Side-chain swaps in a minibinder against a fungal transcription factor domain-containing protein

The target is a transcription factor domain-containing protein from the leotiomyceta fungi, possibly a single domain of it. The site spans several helices and adjoining loops, mixing tryptophans with acidic and basic side chains. All structures and binding outcomes here come from prediction rather than experiment.

Target sequence: MTTILDIPGSNPPNAFSTPIQALTSSKHSSTPAPDETATNIVNSVTSSPDPARALWELWDAFFTAVASSSTSHEPLLALLDALHAQPPTQLNVRARFKAERQLSSYIGADGNLHWQTLPRFSAQWRDVHDILEAWRDWDGVRDSGAGDSRTVSTVGSSGGEYFLRFCIFSAALLKATKGKDNGHSIWVFYACRDVLEREGPQSCPPKAHRMSSEQVWALDVRVAAIWMRDGGRALWEADYEGLRRHWAAALDEKTELWPRENGLTRERWLFWGNRLRALSIEGNLDKETVAVVIEAAEVVSGILVGDSNFGY

The starting binder has 63 residues and meets the site with two helices and their connecting loop: MSDAIEQFILRFLRLFRQTKRALIRDGATEDELDDFRERMWKVYRRELAQRERRADDDDDDDR

Predicted complex (target, then binder):
């Protein structure tokens, strides 16, 4: 019923929900291996009379597990590796013509569904990102009849906690893939532009069921720091001409603290590093956020010092 | 109860998911889903920004 439940987890559980959630449970000695789970997923999708719908349900269950898990995302990353490694698989004969239209980027000349590019994953990822971002300032109230006021209990997660877990997972995926295959390195740029190039929180009146603007700012700084810490190398090493073909307008957009149309430059990276250091000192961030901000600043410094000494 | 901005966001997200589900059911291609997504989120960002500006202006004009 809440906004968070209307995003990845708002649908009733589907056939993929239990197997994926079992990967993150440490309670059972019979936890299935990611390879076995991947094989069962592939069989379910390719035997389906509607593979496009099955894929949407798969990624809905997957990102629900990402956003809901307060523990390590390693089993979910391992599942993606296992899916990536699956051979091209034959589709249900009755679904083939519809699926060939709907999934044309993922079906080869052999008519098989190719898992190496994770069919529809990036499209679903972007939808989940935008939904969780839209609700990140939501204070989070479980619709459980616990009372009329906000609770400080651990019964529900705030919108900010869901968004943070999603961003932690996404930055870890970017680090693990080194920016290949899914084009996620631009999201390091977006996070740095949209947060590090602002003065601070916007002043606005308090609103029921929402985080304060200072809390949202602290969340956004932590998210930007996570993206830079884990994904900054991938952005630095990205094919800049490829990035410009798709995102030139974003790269050249003037911002409050960077009113220049000069894309990704060494000077902009230095500015981001200086902003991260300034934020680590200003004293309005919790200790865990300061630690990530310092780590991110160190990544920027390491990139700029190491790569200014050209050559390996 | 809920502010108008929160109700706008809730209605937008429900519409987005419901329409996407229908498009998939009706055989929409990848390009059609991408076009739908781009149009819907462009409208969302424009409408949200307008509502936030109006809310700020109304607070200032209550004098």
């Amino acid at each position: 019923m809440t906004t968070i439940l209307d995003i990845p987890g708002s649908n009733p559980p589907n056939a993929f929900s239990t197997p994926i959630q079992a990967l993150t449970s440490s309670k059972h000695s019979s936890t299935p291996a990611p390879d076995e789970t991947a094989t069962n997923i592939v069989n379910s999708v390719t035997s389906s009379p509607d593979p496009a719908r099955a894929l949407w349900e798969l990624w809905d269950a997957f990102f629900t597990a990402v956003a809901s898990s307060s523990t390590s995302h390693e089993p979910l990353l391992a599942l993606l590796d296992a899916l990536h490694a699956q051979p091209p698989t034959q589709l249900n004969v009755r679904a083939r013509f519809k699926a060939e239209r709907q999934l044309s980027s993922y079906i080869g000349a052999d008519g098989n569904l190719h898992w190496q590019t994770l069919p529809r994953f990036s499209a679903q990822w972007r939808d989940v990102h935008d939904i969780l971002e839209a609700w990140r300032d939501w204070d989070g109230v479980r619709d459980s009849g616990a009372g009329d006021s906000r609770t400080v209990s651990t019964v529900g997660s705030s919108g900010g906690e869901y968004f943070l877990r999603f961003c932690i997972f996404s930055a870890a995926l970017l680090k693990a893939t080194k920016g290949k295959d899914n084009g996620h390195s631009i999201w390091v740029f977006y996070a740095c532009r949209d947060v590090l190039e602002r003065e601070g929180p916007q002043s606005c009146p308090p609103k029921a069921h929402r985080m304060s603007s200072e809390q949202v700012w602290a969340l956004d700084v932590r998210v930007a720091a996570i993206w830079m810490r884990d994904g900054g190398r991938a952005l630095w090493e990205a094919d800049y001409e490829g990035l410009r073909r798709h995102w030139a307008a974003a790269l050249d957009e003037k911002t409050e603290l960077w009113p220049r149309e000069n894309g990704l430059t060494r000077e902009r990276w230095l500015f981001w590093g200086n902003r991260l250091r300034a934020l680590s000192i200003e004293g309005n961030l919790d200790k865990e956020t300061v630690a990530v901000v310092i780590e991110a600043a160190e990544v920027v410094s390491g990139i700029l010092v190491g790569d200014s000494n050209f050559g390996y | 109860m809920s502010d108008a901005i929160e109700q706008f966001i809730l209605r937008f997200l429900r519409l987005f998911r419901q329409t996407k589900r229908a498009l998939i059911r009706d055989g929409a291609t990848e390009d059609e889903l991408d076009d739908f997504r781009e149009r819907m989120w462009k409208v969302y960002r424009r409408e949200l920004a307008q509502r936030e500006r109006r809310a700020d202006d109304d607070d200032d004009d209550d004098r």

Each trial modifies the baseline, the best design so far. Swapped residues always belong to the binder.

1. Glu30 to Gly is likely a major setback. In the baseline, this second-helix glutamate packs against the target's Leu103, Ser105 and Tyr106 and hydrogen-bonds to Ser105. The variant has no reliable bound model. Glycine offers no side chain for these contacts and may also loosen the helix.

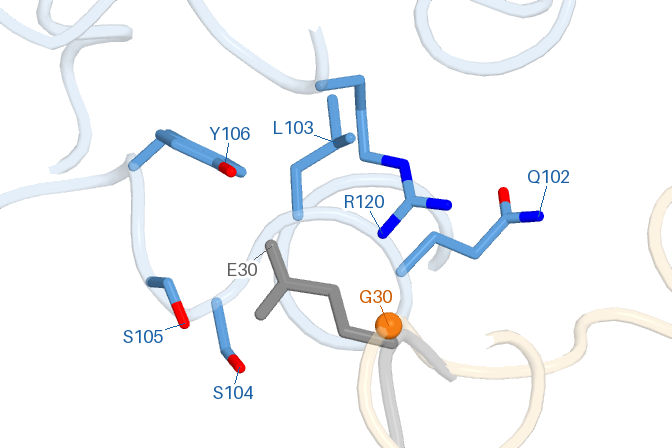
Glu30 to Gly, overlaid on the baseline pose near target Leu103, Ser105 and Tyr106, with the old side chain gray, the new residue orange and the target blue. Only one of the repeated predictions is pictured each time, with dashes for its possible hydrogen bonds; the description keeps to bonds found in a majority of the models.

2. Probably, Arg21 to Ile with Glu30 to Asn leaves the binder holding the target far less tightly. Arg21, in the first helix, had packed on target Arg53 and Trp56 and hydrogen-bonded to Asn11. Isoleucine cannot make that bond, and asparagine may be too short to replace Glu30. No dependable pose emerges, and the two effects cannot be separated.

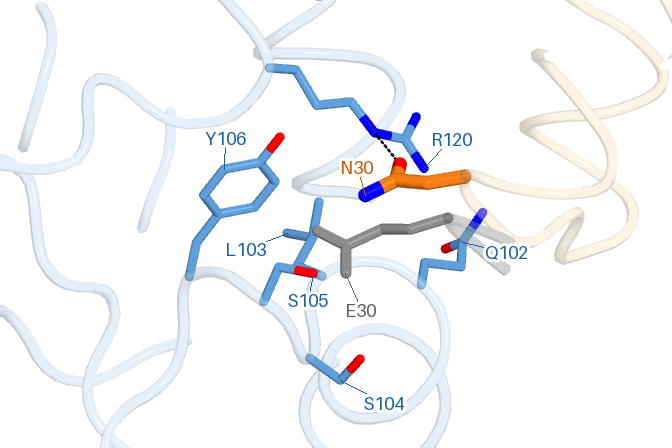
Glu30 to Asn beside target Leu103, Ser104, Ser105 and Tyr106.

3. The predicted affinity conferred by Arg17 to Glu with Arg45 to Gln falls far below the baseline's. These arginines, one on each helix, had formed salt bridges with target Asp60 and Asp130, respectively. The variant cannot be placed with confidence. Glutamate may repel Asp60 and glutamine lacks the charge to pair with Asp130, so either could contribute.

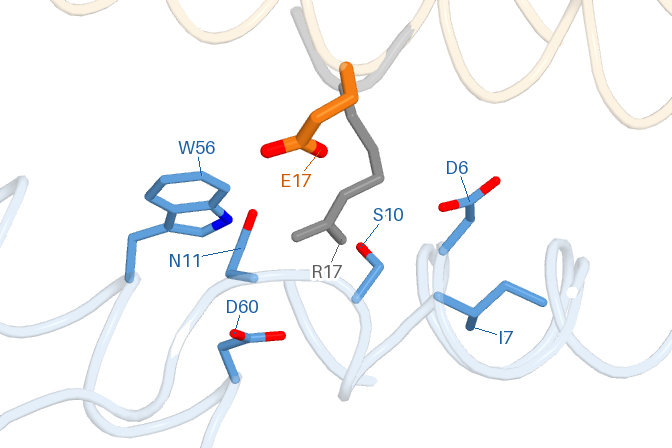
Arg17 to Glu, overlaid on the baseline pose near target Trp56 and Asp60.

4. Arg37 to Tyr — predicted call: much worse. From the second helix, Arg37 bridges target Asp127 and Asp130, and it packs on Arg126 and bonds to its backbone despite their like charges. With tyrosine, the binding mode becomes uncertain, presumably because a neutral ring cannot satisfy the two carboxylates.

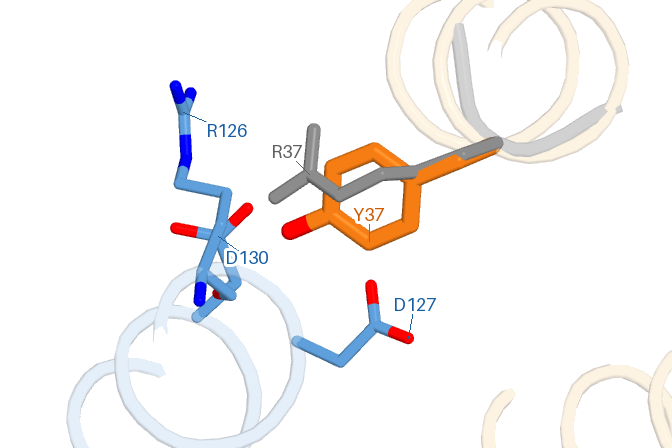
Arg37 to Tyr, overlaid on the baseline pose near target Arg126, Asp127 and Asp130.

5. Ile5 to Phe is likely a wash. Early in the first helix, isoleucine only grazes target Arg210, whereas phenylalanine packs against it. Elsewhere, the hydrogen bond from binder Arg21 to target Asn11 disappears. The added packing seems to bring no net benefit, and the starting design remains the baseline.

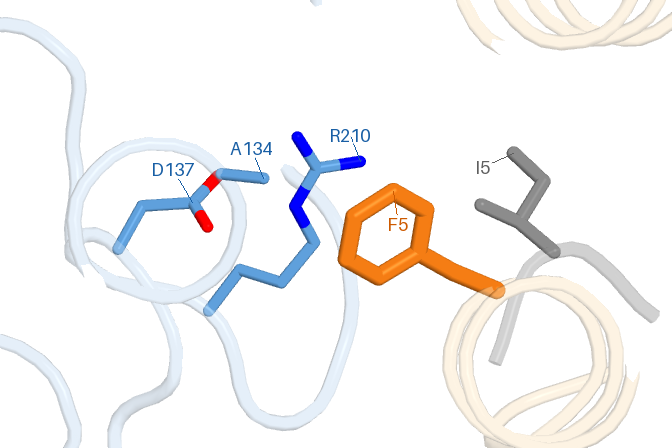
Ile5 to Phe near target Ala134, Asp137 and Arg210, with the old binder overlaid on the new pose.

6. Probably, Gly27 to Asn weakens binding. This loop glycine only brushes target Lys98, Arg101 and Gln102, while asparagine gains a backbone hydrogen bond to Arg101. Binder Glu30 adds bonds to the backbones of target Arg101 and Ser104 but loses its packing on Tyr106, and Arg21 again loses its bond to Asn11. This mixed exchange does not clearly explain the decline.

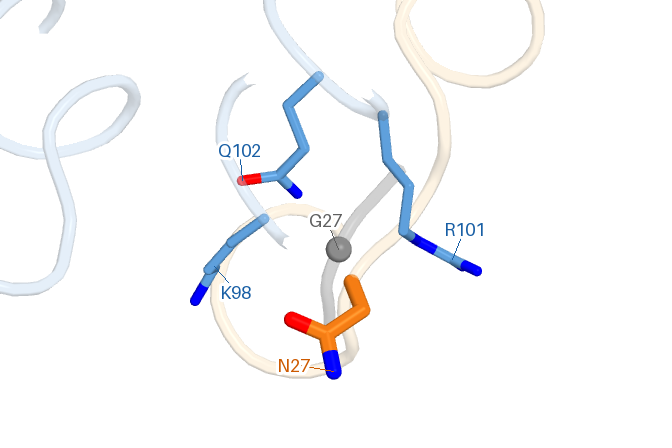
Gly27 to Asn beside target Lys98, Arg101 and Gln102.

7. The computed affinity conferred by Arg17 to Phe trails the baseline's by a wide margin. Phenylalanine cannot keep the salt bridge to target Asp60, and no trustworthy pose is found. Together with trial 3, this suggests that the position favors a long, positive side chain.

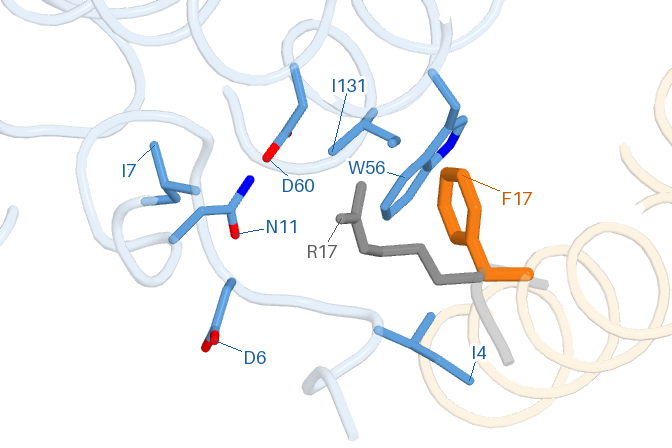
Arg17 to Phe near target Asn11, Trp56, Asp60 and Ile131.

8. Leu10 to Lys with Gly27 to Val — predicted call: better. In the first helix, lysine preserves leucine's packing on target Trp135. Valine makes the backbone bond to target Arg101 that asparagine did, but also packs against Phe97, Lys98, Arg101 and Gln102. Binder Glu30 gains a salt bridge to target Arg120, while Arg17 loses its bridge to Asp60, so that pairing alone may not explain trial 7. Fuller loop packing is a plausible cause of the gain, though neither swap is isolated. Both enter the baseline.

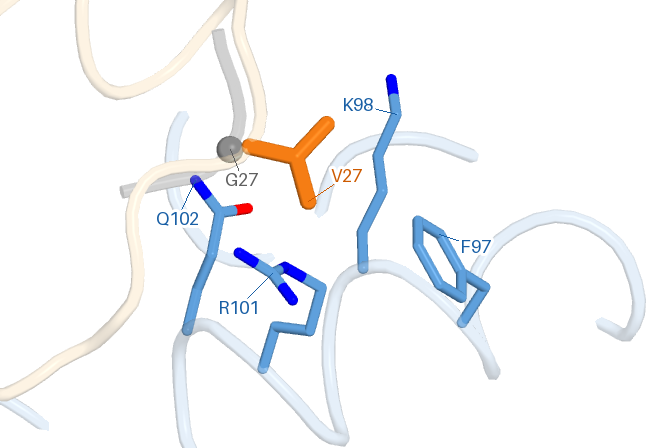
Gly27 to Val beside target Phe97, Lys98, Arg101 and Gln102.

9. Arg25 to Asp is likely an improvement. In the current baseline, this arginine late in the first helix has no stable target contact. Aspartate forms a salt bridge with target Arg53, which apparently outweighs the nearby negative charge of Asp50. Binder Arg21 also gains packing on target Arg53, and Phe16 on Ile131, while Val27 slips off Phe97. The swap is kept.

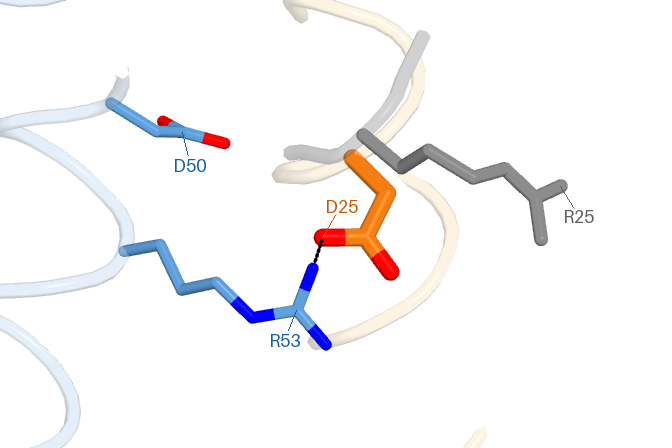
Arg25 to Asp beside target Asp50 and Arg53.

10. Probably, Glu6 to Val with Phe16 to Ala loosens binding greatly. Both lie in the first helix, where Glu6 had rested on target Trp138 and Phe16 on Asp127 and Ile131. The complex is no longer modelled confidently. The shorter side chains may leave those surfaces uncovered, but their separate effects are unknown.

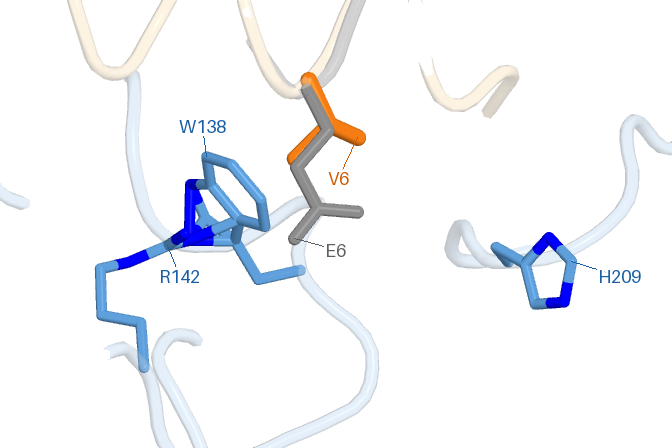
Glu6 to Val, overlaid on the baseline pose near target Trp138, Arg142 and His209.

11. The expected affinity conferred by Lys20 to Phe with Arg21 to Met is far below the baseline's. These first-helix neighbors both pack on target Trp56, with Lys20 bridging to Asp127 and Arg21 to Glu57. The variant yields no convincing pose. Hydrophobic replacements could still pack but forfeit both salt bridges, which may account for the loss.

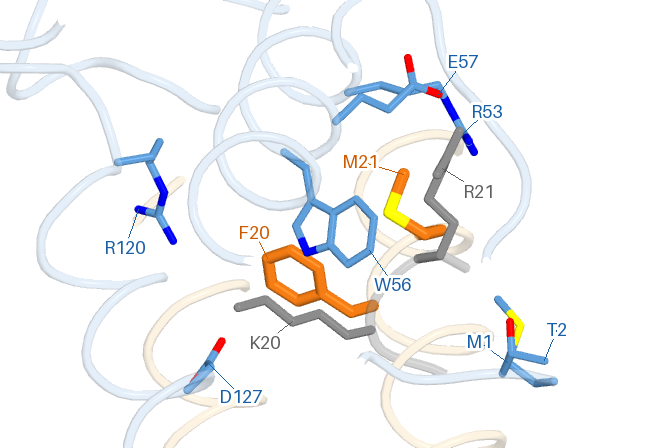
Lys20 to Phe and Arg21 to Met near target Trp56, Glu57 and Asp127.

12. Ile9 to Val with Leu13 to Ile — predicted call: better. Position 9 shifts its packing from target Trp138 to Trp135. One helical turn along, leucine had packed only on target Ile131, whereas isoleucine also reaches Pro8 and Trp135. Binder Arg14 gains packing on Pro8 too. Together, these conservative swaps appear to fit the hydrophobic patch more closely, and both are carried forward.

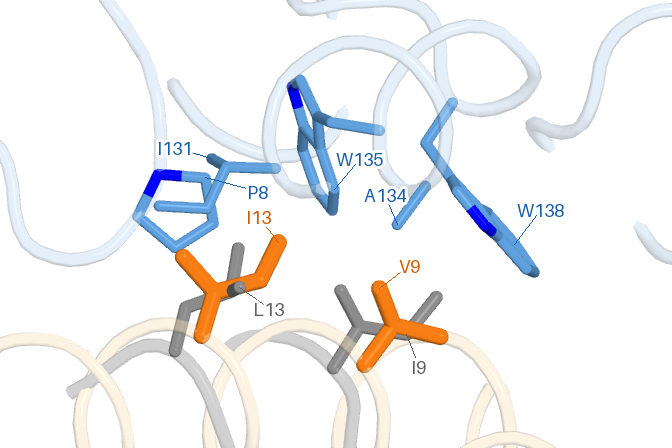
Ile9 to Val and Leu13 to Ile near target Pro8, Ile131, Trp135 and Trp138.

13. Arg37 to His with Trp41 to Phe is likely a severe setback. Histidine, shorter and mostly neutral, is poorly suited to inherit the bridges to target Asp127 and Asp130. Phenylalanine offers less surface than the second-helix tryptophan that covered target Asp130, Ile131 and Ala134. The pose is unresolved. Trial 4 suggests that losing Arg37 could suffice, leaving the effect of Phe41 unknown.

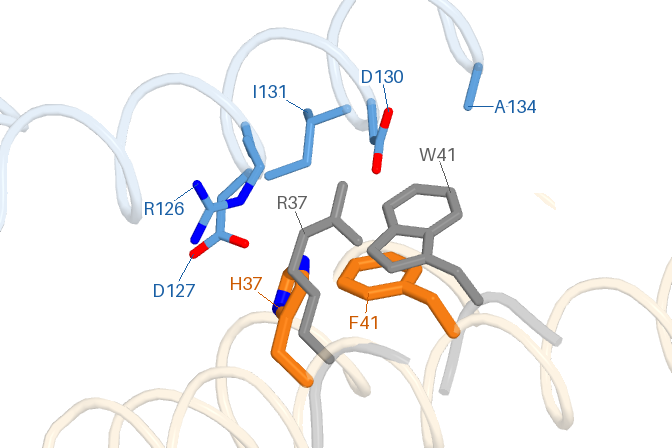
Arg37 to His and Trp41 to Phe, overlaid on the baseline pose near target Asp127, Asp130, Ile131 and Ala134.

14. Probably, Phe16 to Gln with Asp25 to Phe leaves the binder attached far more weakly. Glutamine replaces the ring that packed on target Asp127 and Ile131, and phenylalanine removes the charge that paired with Arg53. No credible pose remains, and either swap may be responsible.

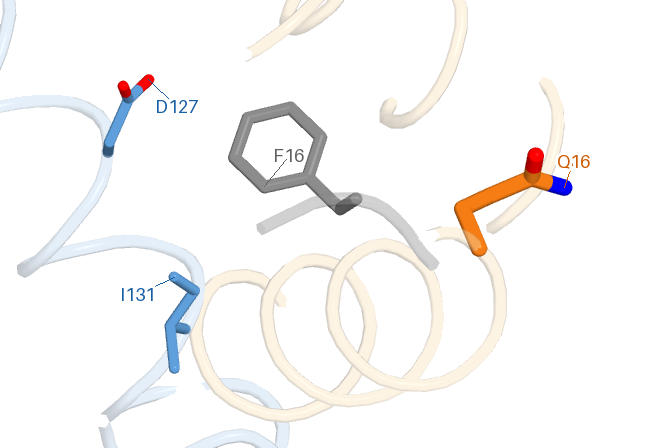
Phe16 to Gln, overlaid on the baseline pose near target Asp127 and Ile131.

The best design is that of trial 12, carrying Ile9 to Val, Leu10 to Lys, Leu13 to Ile, Arg25 to Asp and Gly27 to Val. It has a confidently modelled interface and is predicted to bind far better than the starting design.

Final sequence: MSDAIEQFVKRFIRLFRQTKRALIDDVATEDELDDFRERMWKVYRRELAQRERRADDDDDDDR

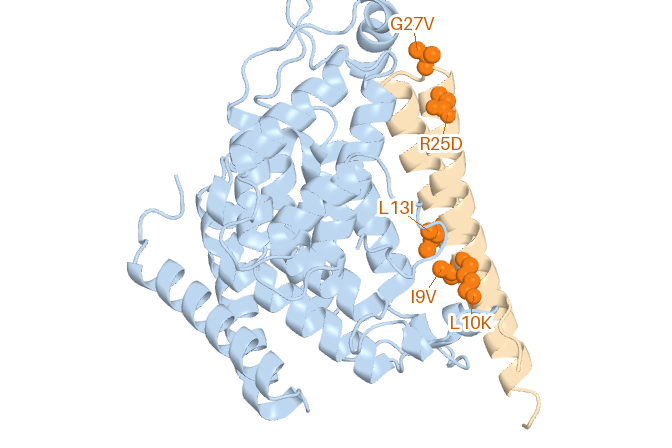
The final complex, with the target pale blue, the binder pale orange and side chains that differ from the start as orange spheres.

Against this target, the predictions favor matched charges around a hydrophobic patch. Single swaps support binder Arg17 near target Asp60, Arg37 between Asp127 and Asp130, Glu30 against the Ser105 loop, and Asp25 opposite Arg53. Paired swaps, less decisively, support compact branched side chains at binder positions 9 and 13 against target Trp135, and valine at 27 against Lys98, Arg101 and Gln102. They also favor retaining the rings of binder Phe16 and Trp41 over target Ile131, along with the long, charged Lys20 and Arg21. The predictions argue against aromatic replacements for Arg17 or Arg37, glycine at 30 and asparagine at 27, while extra bulk at position 5 appears to add nothing.